The binder, an antibody Fv, covers a surface of small ribosomal subunit protein uS8 from Ureaplasma parvum serovar 3 that is built mostly from strands and loops, with a helix along one edge. Exposed aliphatic and aromatic side chains lie there among lysines and stretches of accessible backbone.

Target sequence: MYLDPIAELITKINNGRKAHKAEVSFATSKLKTAILELLVKEGYIKSYDIRPTENNKSETVVKLKYKNQTTSSINGFKQISKPGLRIYSTHLNLPKVLNGLGIAIITTSKGVMSDKQARKENVGGEVIAYVW

Starting design: VH: QVQLVQSGAEVKKPGASVKVSCKASGYSFTNDYMHWVRQAPGQGLEWMGRIYPKDGKTKYAPRLQDRVTMTRDTSTSTVYMELSSLRSEDTAVYYCARAMFNVIDYWGQGTTVTVSS VL: DVVMTQSPLSLPVTLGQPASISCKSSQSLVADDGFNDLNWFQQRPGQSPRRLIYWNEYRDSGVPDRFSGSGSGTDFTLKISRVEAEDVGVYYCMQDQHDPYTFGQGTRLEIK

Folding the sequences together gives this model.
Amino acid sequence: MYLDPIAELITKINNGRKAHKAEVSFATSKLKTAILELLVKEGYIKSYDIRPTENNKSETVVKLKYKNQTTSSINGFKQISKPGLRIYSTHLNLPKVLNGLGIAIITTSKGVMSDKQARKENVGGEVIAYVW
Amino acid sequence: QVQLVQSGAEVKKPGASVKVSCKASGYSFTNDYMHWVRQAPGQGLEWMGRIYPKDGKTKYAPRLQDRVTMTRDTSTSTVYMELSSLRSEDTAVYYCARAMFNVIDYWGQGTTVTVSS
Amino acid sequence: DVVMTQSPLSLPVTLGQPASISCKSSQSLVADDGFNDLNWFQQRPGQSPRRLIYWNEYRDSGVPDRFSGSGSGTDFTLKISRVEAEDVGVYYCMQDQHDPYTFGQGTRLEIK
Repeated sequence: MYLDPIAELITKINNGRKAHKAEVSFATSKLKTAILELLVKEGYIKSYDIRPTENNKSETVVKLKYKNQTTSSINGFKQISKPGLRIYSTHLNLPKVLNGLGIAIITTSKGVMSDKQARKENVGGEVIAYVW
Repeated sequence: QVQLVQSGAEVKKPGASVKVSCKASGYSFTNDYMHWVRQAPGQGLEWMGRIYPKDGKTKYAPRLQDRVTMTRDTSTSTVYMELSSLRSEDTAVYYCARAMFNVIDYWGQGTTVTVSS
Repeated sequence: DVVMTQSPLSLPVTLGQPASISCKSSQSLVADDGFNDLNWFQQRPGQSPRRLIYWNEYRDSGVPDRFSGSGSGTDFTLKISRVEAEDVGVYYCMQDQHDPYTFGQGTRLEIK
């Protein structure tokens, strides 16, 4: 169904948080898992679990995080790099989201990390998305 | 702070070419697409295309793709837009515009190109 | 090409009163991540365009909170809650979901 697994992850989290769902799910991949690890570390989601499904595939279930009954811990989640419009940054010029109140998700040679972590580790890479 | 400084006004005859420069400073030149947009006198805005300075890859508006060429020089942080086979209807102000994170957010001062016989 | 249609094209407004500008697109501007890829620019007389709103509802830095964007899909609105003298100029919507990028015709806002 989704040709872009990053867009799938972002759309399902956005739709789920706007509908105040406790959980969302999608097909597992290594890139999605790395992004979710970062989101847990930065406090944007509660957790995720990977469970097997039929046909030797896996499903990832994300537990969404809310500050209260009406307020998601994620205020926005926007895909930045997309086909035809890829965005790359060096470690010296990594973006700041909302003056540091959010994060940029960067794929680097050392893995998926936030703009803050990429700056600390002196690596650059592709700017995948913003979350805030 | 971001600055986009464009080359000066040009007067050209029909059939000639014009090359407008846009020098960027105050941000990482290779990280962000640069767009070109023009505005004919008393009229609205027309997107001409974009270039990614890191690799030089371009996308042009179909109406102009046979006549427009965009290039860059990473050593001087400068993009160029060349429009050939000029016609009187190409008289316009030509803007370069940076797209931070794929959204146009900052515009140069504009370069007036006048095509008259 | 996506056609962007603004209305009205001319908008005289009394100081301190609200103003509303409509922008309609010929195709959906909803991106794969659920955002609306619709932007608003202001061009004051003799100046370059200035970004006001991006992703339909996000104000650019330094833009007063009397400016807001709303709508989704194909129907969008820029609202100014209380028009001030400095708001005189031409307002453009622009879509960046589909190549080529396209602009509305512009709405000239004047103080009457």

Residues are numbered sequentially along each chain. All structures and all effects of mutations described here come from computational prediction, not measurement. Each trial is compared with the reference, the best design so far, which is initially the starting design.

Trial 1, light-chain Tyr101Met in CDR-L3, is predicted to impair binding. The tyrosine only grazes target Leu85, yet the methionine variant cannot be placed reliably on the target. So slight a contact does not explain the loss.

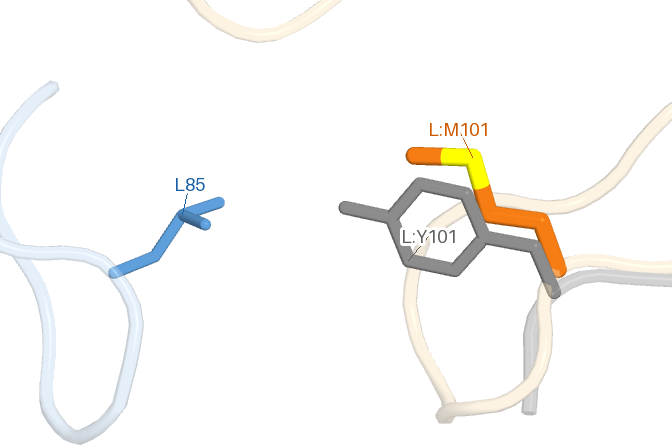
Light-chain Tyr101Met beside target Leu85, with the old side chain in gray, the new one in orange and the target in blue. Dashes in these pictures mark polar contacts in a single prediction; some don't hold up in repeat predictions, and the text doesn't count them.

Trial 2, heavy-chain Met100His in CDR-H3, is predicted to improve binding. Methionine has no consistent partner on the target, whereas histidine just reaches target Pro95. A compact ring may sit against that loop better than a flexible chain does, though the contact is marginal. The mutation enters the reference.

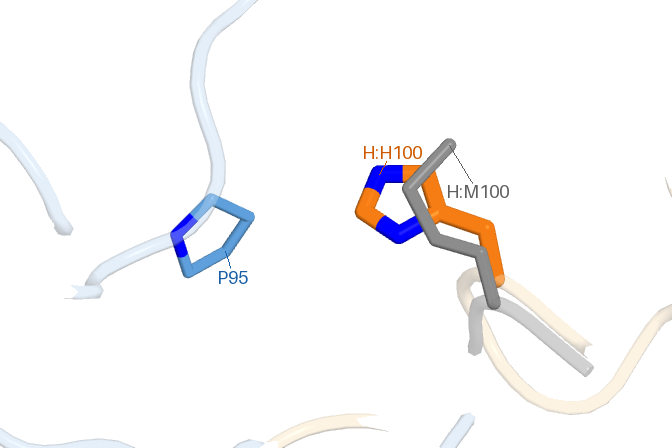
Heavy-chain Met100His beside target Pro95.

Trial 3 combines heavy-chain Ser28His + Tyr52Val with light-chain Trp55Ile and is predicted to impair binding severely. In the reference, the serine hydrogen-bonds to target Asn93, the tyrosine lies against target Tyr88 and bonds to its backbone, and the tryptophan covers target Lys78 and Trp132. The variant has no dependable pose. Shrinking two aromatic side chains plausibly removes packing, but the three effects cannot be separated.

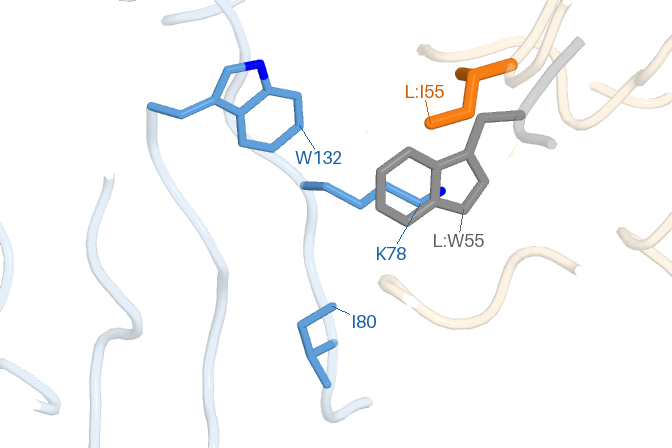
Light-chain Trp55Ile with target Lys78, Ile80 and Trp132.

In trial 4, light-chain Asp37Glu in CDR-L1 is predicted to improve binding. Both acids form salt bridges with target Lys78 and Lys82. Since the partners are unchanged, the extra methylene may simply let the carboxylate meet them with better geometry. The glutamate is carried forward.

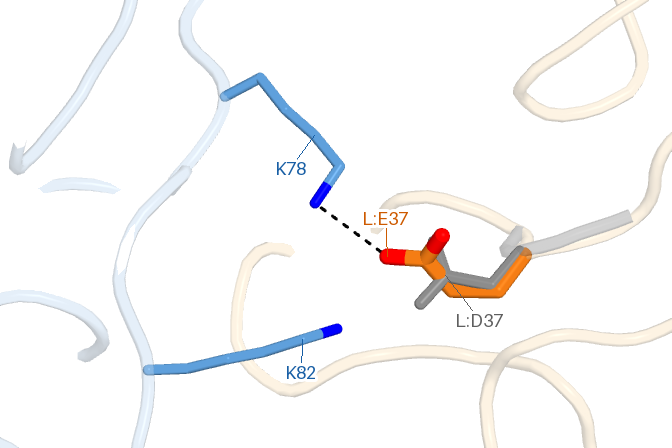
Light-chain Asp37Glu with target Lys78 and Lys82.

Trial 5, heavy-chain Asn31His + Asn102Ile with light-chain Gly34His, is predicted to impair binding greatly. Heavy-chain Asn31 hydrogen-bonds to target Ser89 and the Asn93 backbone, heavy-chain Asn102 bonds to the backbone of target Ile80 and Leu85, and the glycine brushes target Thr11. No reliable complex emerges for the variant. An isoleucine side chain cannot hydrogen-bond, and either histidine could crowd its site.

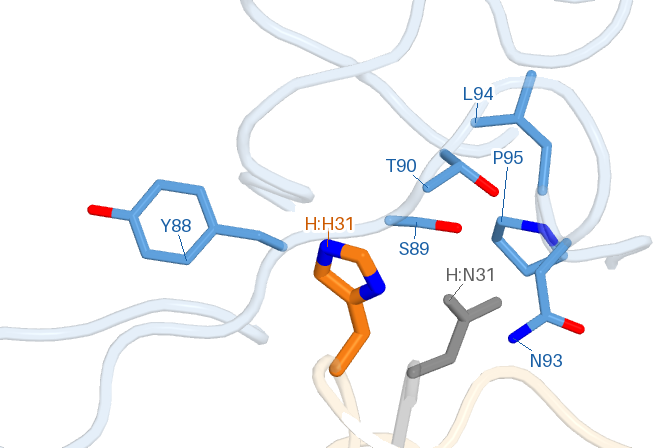
Heavy-chain Asn31His among target Tyr88, Ser89, Asn93 and their neighbors.

Trial 6, heavy-chain Asn31Ser with light-chain Tyr58Asp + Gln97Glu, is predicted to improve binding. The serine, in CDR-H1, keeps the hydrogen bond to target Ser89 and trades contact with target Asn93 for a bond to the Tyr88 backbone. In CDR-L3, glutamate turns a glancing contact with target Lys82 into a salt bridge, while the aspartate in CDR-L2 gives up most of the tyrosine's packing against target Trp132.

Nearby, heavy-chain His100 settles onto target Pro95 and bonds to the Lys96 backbone. Heavy-chain Tyr33 gains contact with target Ile87 as heavy-chain Asn102 loses it, and heavy-chain Ser28 loses its bond to target Asn93. The new charge pair is a plausible source of the gain, but no mutation is tested alone. All three join the reference.

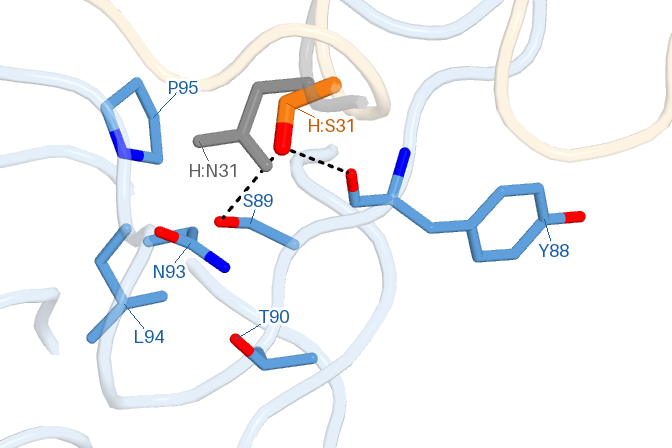
Heavy-chain Asn31Ser among target Tyr88, Ser89, Asn93 and their neighbors.

In trial 7, heavy-chain Asn102Val in CDR-H3 is predicted to impair binding sharply. Valine rests against target Ile87 but loses the hydrogen bonds to the backbone of target Ile80 and Leu85. Heavy-chain Ser31 and His100 lose contacts too. The amide probably anchors the loop by satisfying target backbone groups, which a nonpolar side chain of similar size cannot do.

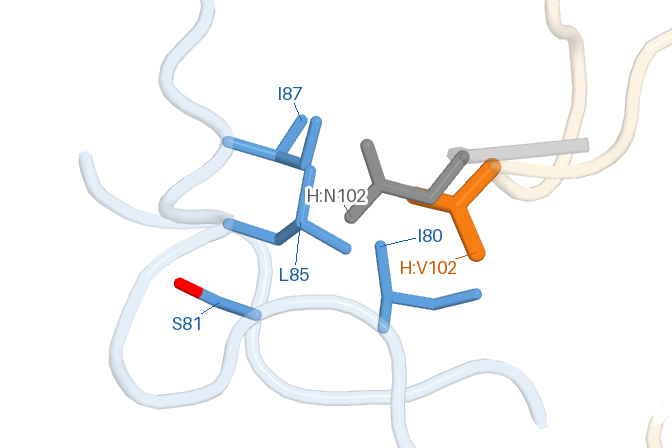
Heavy-chain Asn102Val with target Ile80, Ser81, Leu85 and Ile87.

Trial 8 makes heavy-chain Arg50Met in CDR-H2 and is predicted to impair binding strongly. Both side chains lie against target Leu85, so the direct contact does not account for the result. Elsewhere, heavy-chain Asn102 shifts its packing from target Leu85 to Ile87, light-chain Glu97 loses its salt bridge, and heavy-chain His100 loses its backbone bond, although heavy-chain Ser28 regains a hydrogen bond. Arginine may help hold the surrounding loops in position.

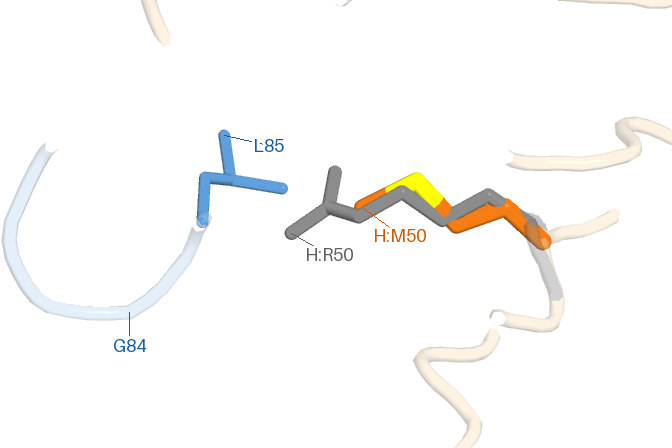
Heavy-chain Arg50Met beside target Gly84 and Leu85.

Trial 9, heavy-chain Tyr33Ile + Asn102Tyr with light-chain Tyr54Trp, is predicted to impair binding severely. Heavy-chain Tyr33 normally covers target Leu85 and Ile87, while the light-chain tyrosine, a framework residue, only skims target Leu98. The variant's placement is uncertain. Replacing the backbone-binding asparagine with a bulky ring could be enough, given trial 7, but the other mutations may contribute.

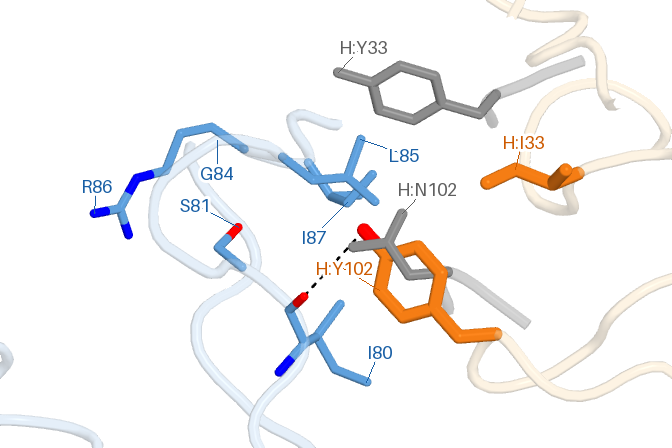
Heavy-chain Tyr33Ile + Asn102Tyr with target Ile80, Leu85, Ile87 and nearby residues.

In trial 10, heavy-chain Lys54Pro + Asn102Gly with light-chain Asp32Asn is predicted to impair binding greatly. In the reference, the lysine leans on target Tyr88, and the aspartate uses its backbone to bond to target Thr11 in the helix. The variant finds no convincing pose. Glycine removes the amide that bonds to the target backbone, and proline may distort CDR-H2, but their shares are unknown.

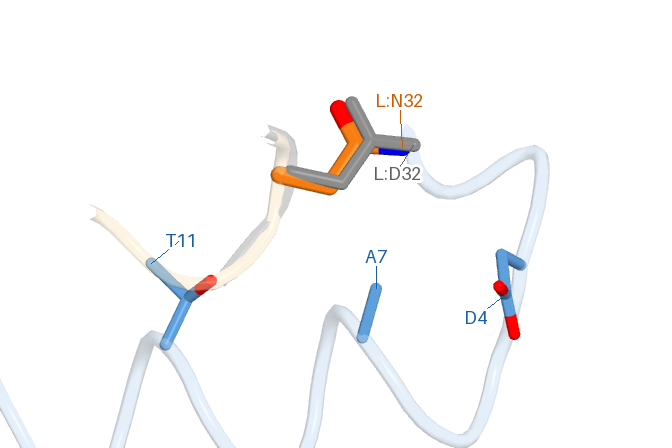
Light-chain Asp32Asn with target Asp4, Ala7 and Thr11.

Trial 11, light-chain Asp33Glu + Glu37Asp + Trp55Glu, is predicted to impair binding strongly. Light-chain Asp33 fits against target Ile10, Lys78 and Gln79, forming a salt bridge with the lysine and a hydrogen bond to the glutamine's backbone. The variant, which cannot be docked with confidence, lengthens this acid, reverses trial 4 and removes the ring that covers target Lys78, Ile80 and Trp132. Extra negative charge near the lysines apparently cannot make up for the altered shapes.

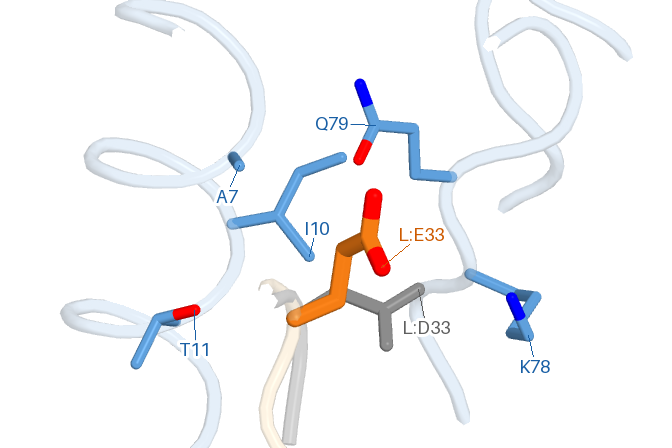
Light-chain Asp33Glu, laid onto the reference pose, with target Ala7, Ile10, Thr11, Lys78 and Gln79.

In trial 12, heavy-chain Tyr52Gln in CDR-H2 is predicted to impair binding sharply. Tyrosine lies on target Ile87 and hydrogen-bonds to the Tyr88 backbone. Glutamine bonds to the backbone of target Arg86 instead, and both the light-chain Glu97 salt bridge and the heavy-chain His100 hydrogen bond disappear. A polar group alone seems a poor substitute for a ring that covers the strand while positioning a hydroxyl.

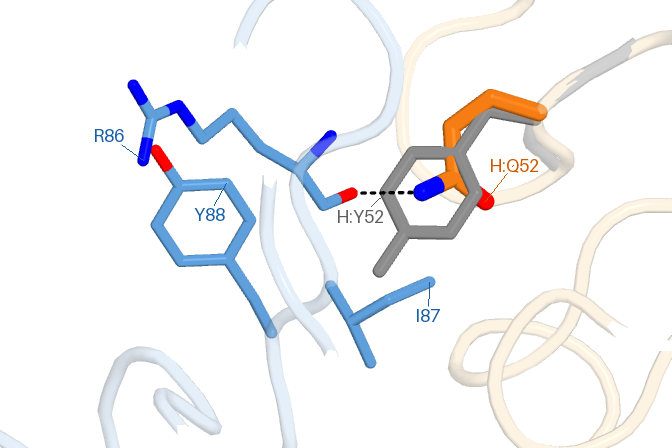
Heavy-chain Tyr52Gln with target Arg86, Ile87 and Tyr88.

Trial 13, heavy-chain Ser31Thr, is predicted to leave binding about the same. Serine's hydrogen bonds to target Ser89 and the Tyr88 backbone give way to a bond to the backbone of target Asn93. This site appears to offer a small hydroxyl residue alternative partners. The reference keeps serine.

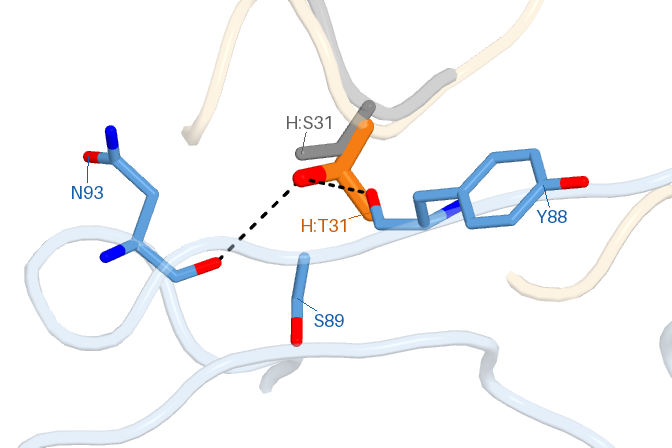
Heavy-chain Ser31Thr with target Tyr88, Ser89 and Asn93.

With heavy-chain His100Leu in trial 14, predicted binding is essentially unchanged. Leucine keeps the packing against target Pro95 but lacks the bond to the Lys96 backbone. Together with trial 2, this suggests that contact with the proline matters more than the hydrogen bond. Histidine stays.

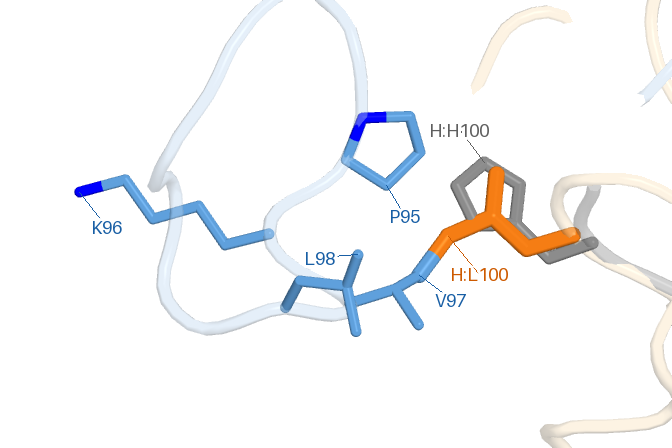
Heavy-chain His100Leu with target Pro95, Lys96, Val97 and Leu98.

Trial 15, light-chain Asp33Trp in CDR-L1, is predicted to impair binding severely. The aspartate sits between the target's helix and strand, pairing with target Lys78 while its own backbone bonds to target Asn14. With tryptophan, no trustworthy pose remains. The indole has no charge and is probably too large for this niche, and either feature could be responsible.

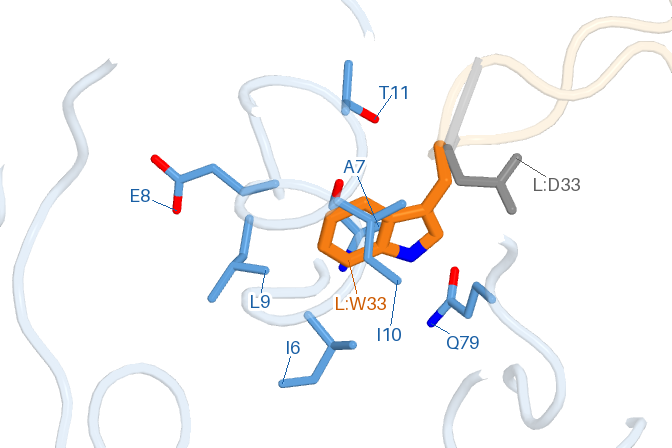
Light-chain Asp33Trp, laid onto the reference pose, with target Ile6 through Thr11 and Gln79.

In trial 16, heavy-chain Tyr52Met is predicted to impair binding greatly. Methionine only brushes target Arg86 and Ile87 and makes no bond to the Tyr88 backbone, while heavy-chain His100 loses its hold on target Pro95 and Lys96. Contacts regained by heavy-chain Ser28 and Asn102 do not compensate. As neither glutamine nor methionine serves here, the site probably favors tyrosine's combination of rigid ring and polar tip.

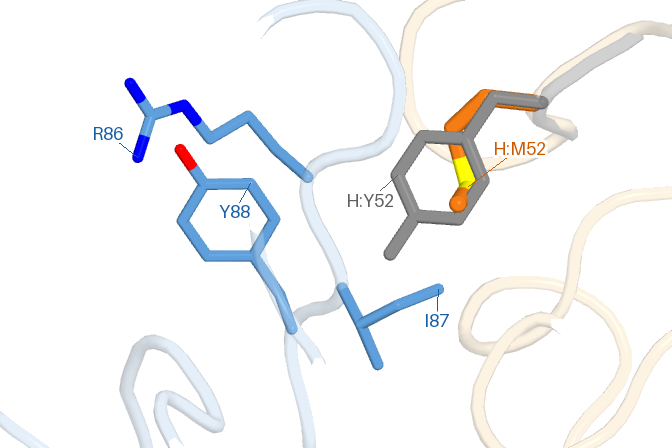
Heavy-chain Tyr52Met with target Arg86, Ile87 and Tyr88.

Trial 17 joins heavy-chain Phe101Ile to light-chain Asp33Asn + Phe35Ile and is predicted to impair binding strongly. The heavy-chain phenylalanine nestles among target Ile80, Pro95 and Tyr130, and the light-chain one meets target Phe77, Lys78 and Trp132. The variant has no well-defined pose. It loses both rings and a charge that pairs with target Lys78, so no single mutation can be blamed.

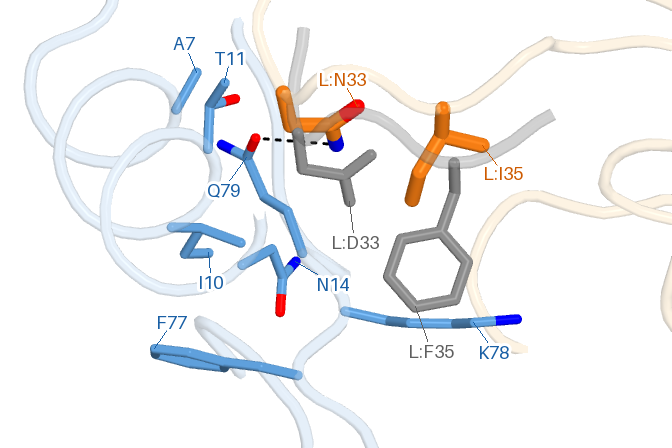
Light-chain Asp33Asn + Phe35Ile with target Ile10, Asn14, Phe77, Lys78, Gln79 and nearby residues.

The best design is the reference set in trial 6, carrying heavy-chain Asn31Ser + Met100His and light-chain Asp37Glu + Tyr58Asp + Gln97Glu. It is predicted to bind far better than the starting design, and its interface is modelled with confidence.

Final design: VH: QVQLVQSGAEVKKPGASVKVSCKASGYSFTSDYMHWVRQAPGQGLEWMGRIYPKDGKTKYAPRLQDRVTMTRDTSTSTVYMELSSLRSEDTAVYYCARAHFNVIDYWGQGTTVTVSS VL: DVVMTQSPLSLPVTLGQPASISCKSSQSLVADDGFNELNWFQQRPGQSPRRLIYWNEDRDSGVPDRFSGSGSGTDFTLKISRVEAEDVGVYYCMQDEHDPYTFGQGTRLEIK

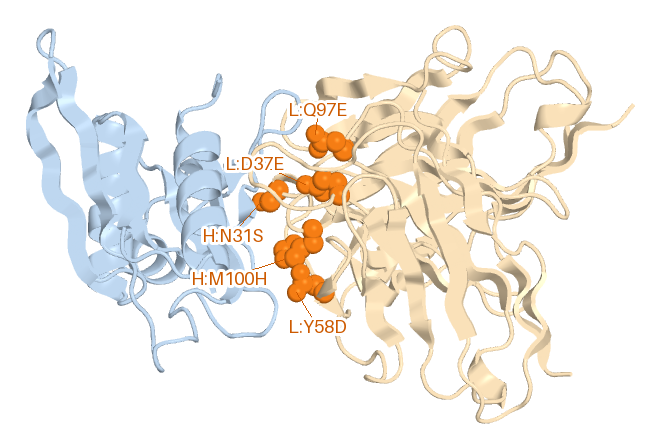
The final complex, with the target in pale blue, the binder in pale orange and side chains that differ from the start as orange spheres.

Against this target, the predictions favor a binder that hydrogen-bonds to exposed backbone between target Gln79 and Tyr88 while covering the hydrophobic side chains alongside. Single mutations give the clearest support to the amide of heavy-chain Asn102, the phenol of heavy-chain Tyr52 and the small acid of light-chain Asp33. Heavy-chain Arg50 and, less strongly, light-chain Tyr101 are preferred over methionine for reasons their contacts leave open.

Target Lys78 and Lys82 are best met by acids, with glutamate favored over aspartate at light-chain position 37. Light-chain Glu97 and the aromatic rings of heavy-chain Tyr33 and Phe101 and light-chain Phe35 and Trp55 also look useful, though that evidence comes only from combined mutations. There is more freedom at heavy-chain position 31, which takes serine or threonine, and heavy-chain position 100, which takes histidine or leucine. The predictions argue against nonpolar replacements for the backbone-binding asparagine, flexible substitutes for heavy-chain Tyr52, and a bulky uncharged residue where the target's helix meets its strand.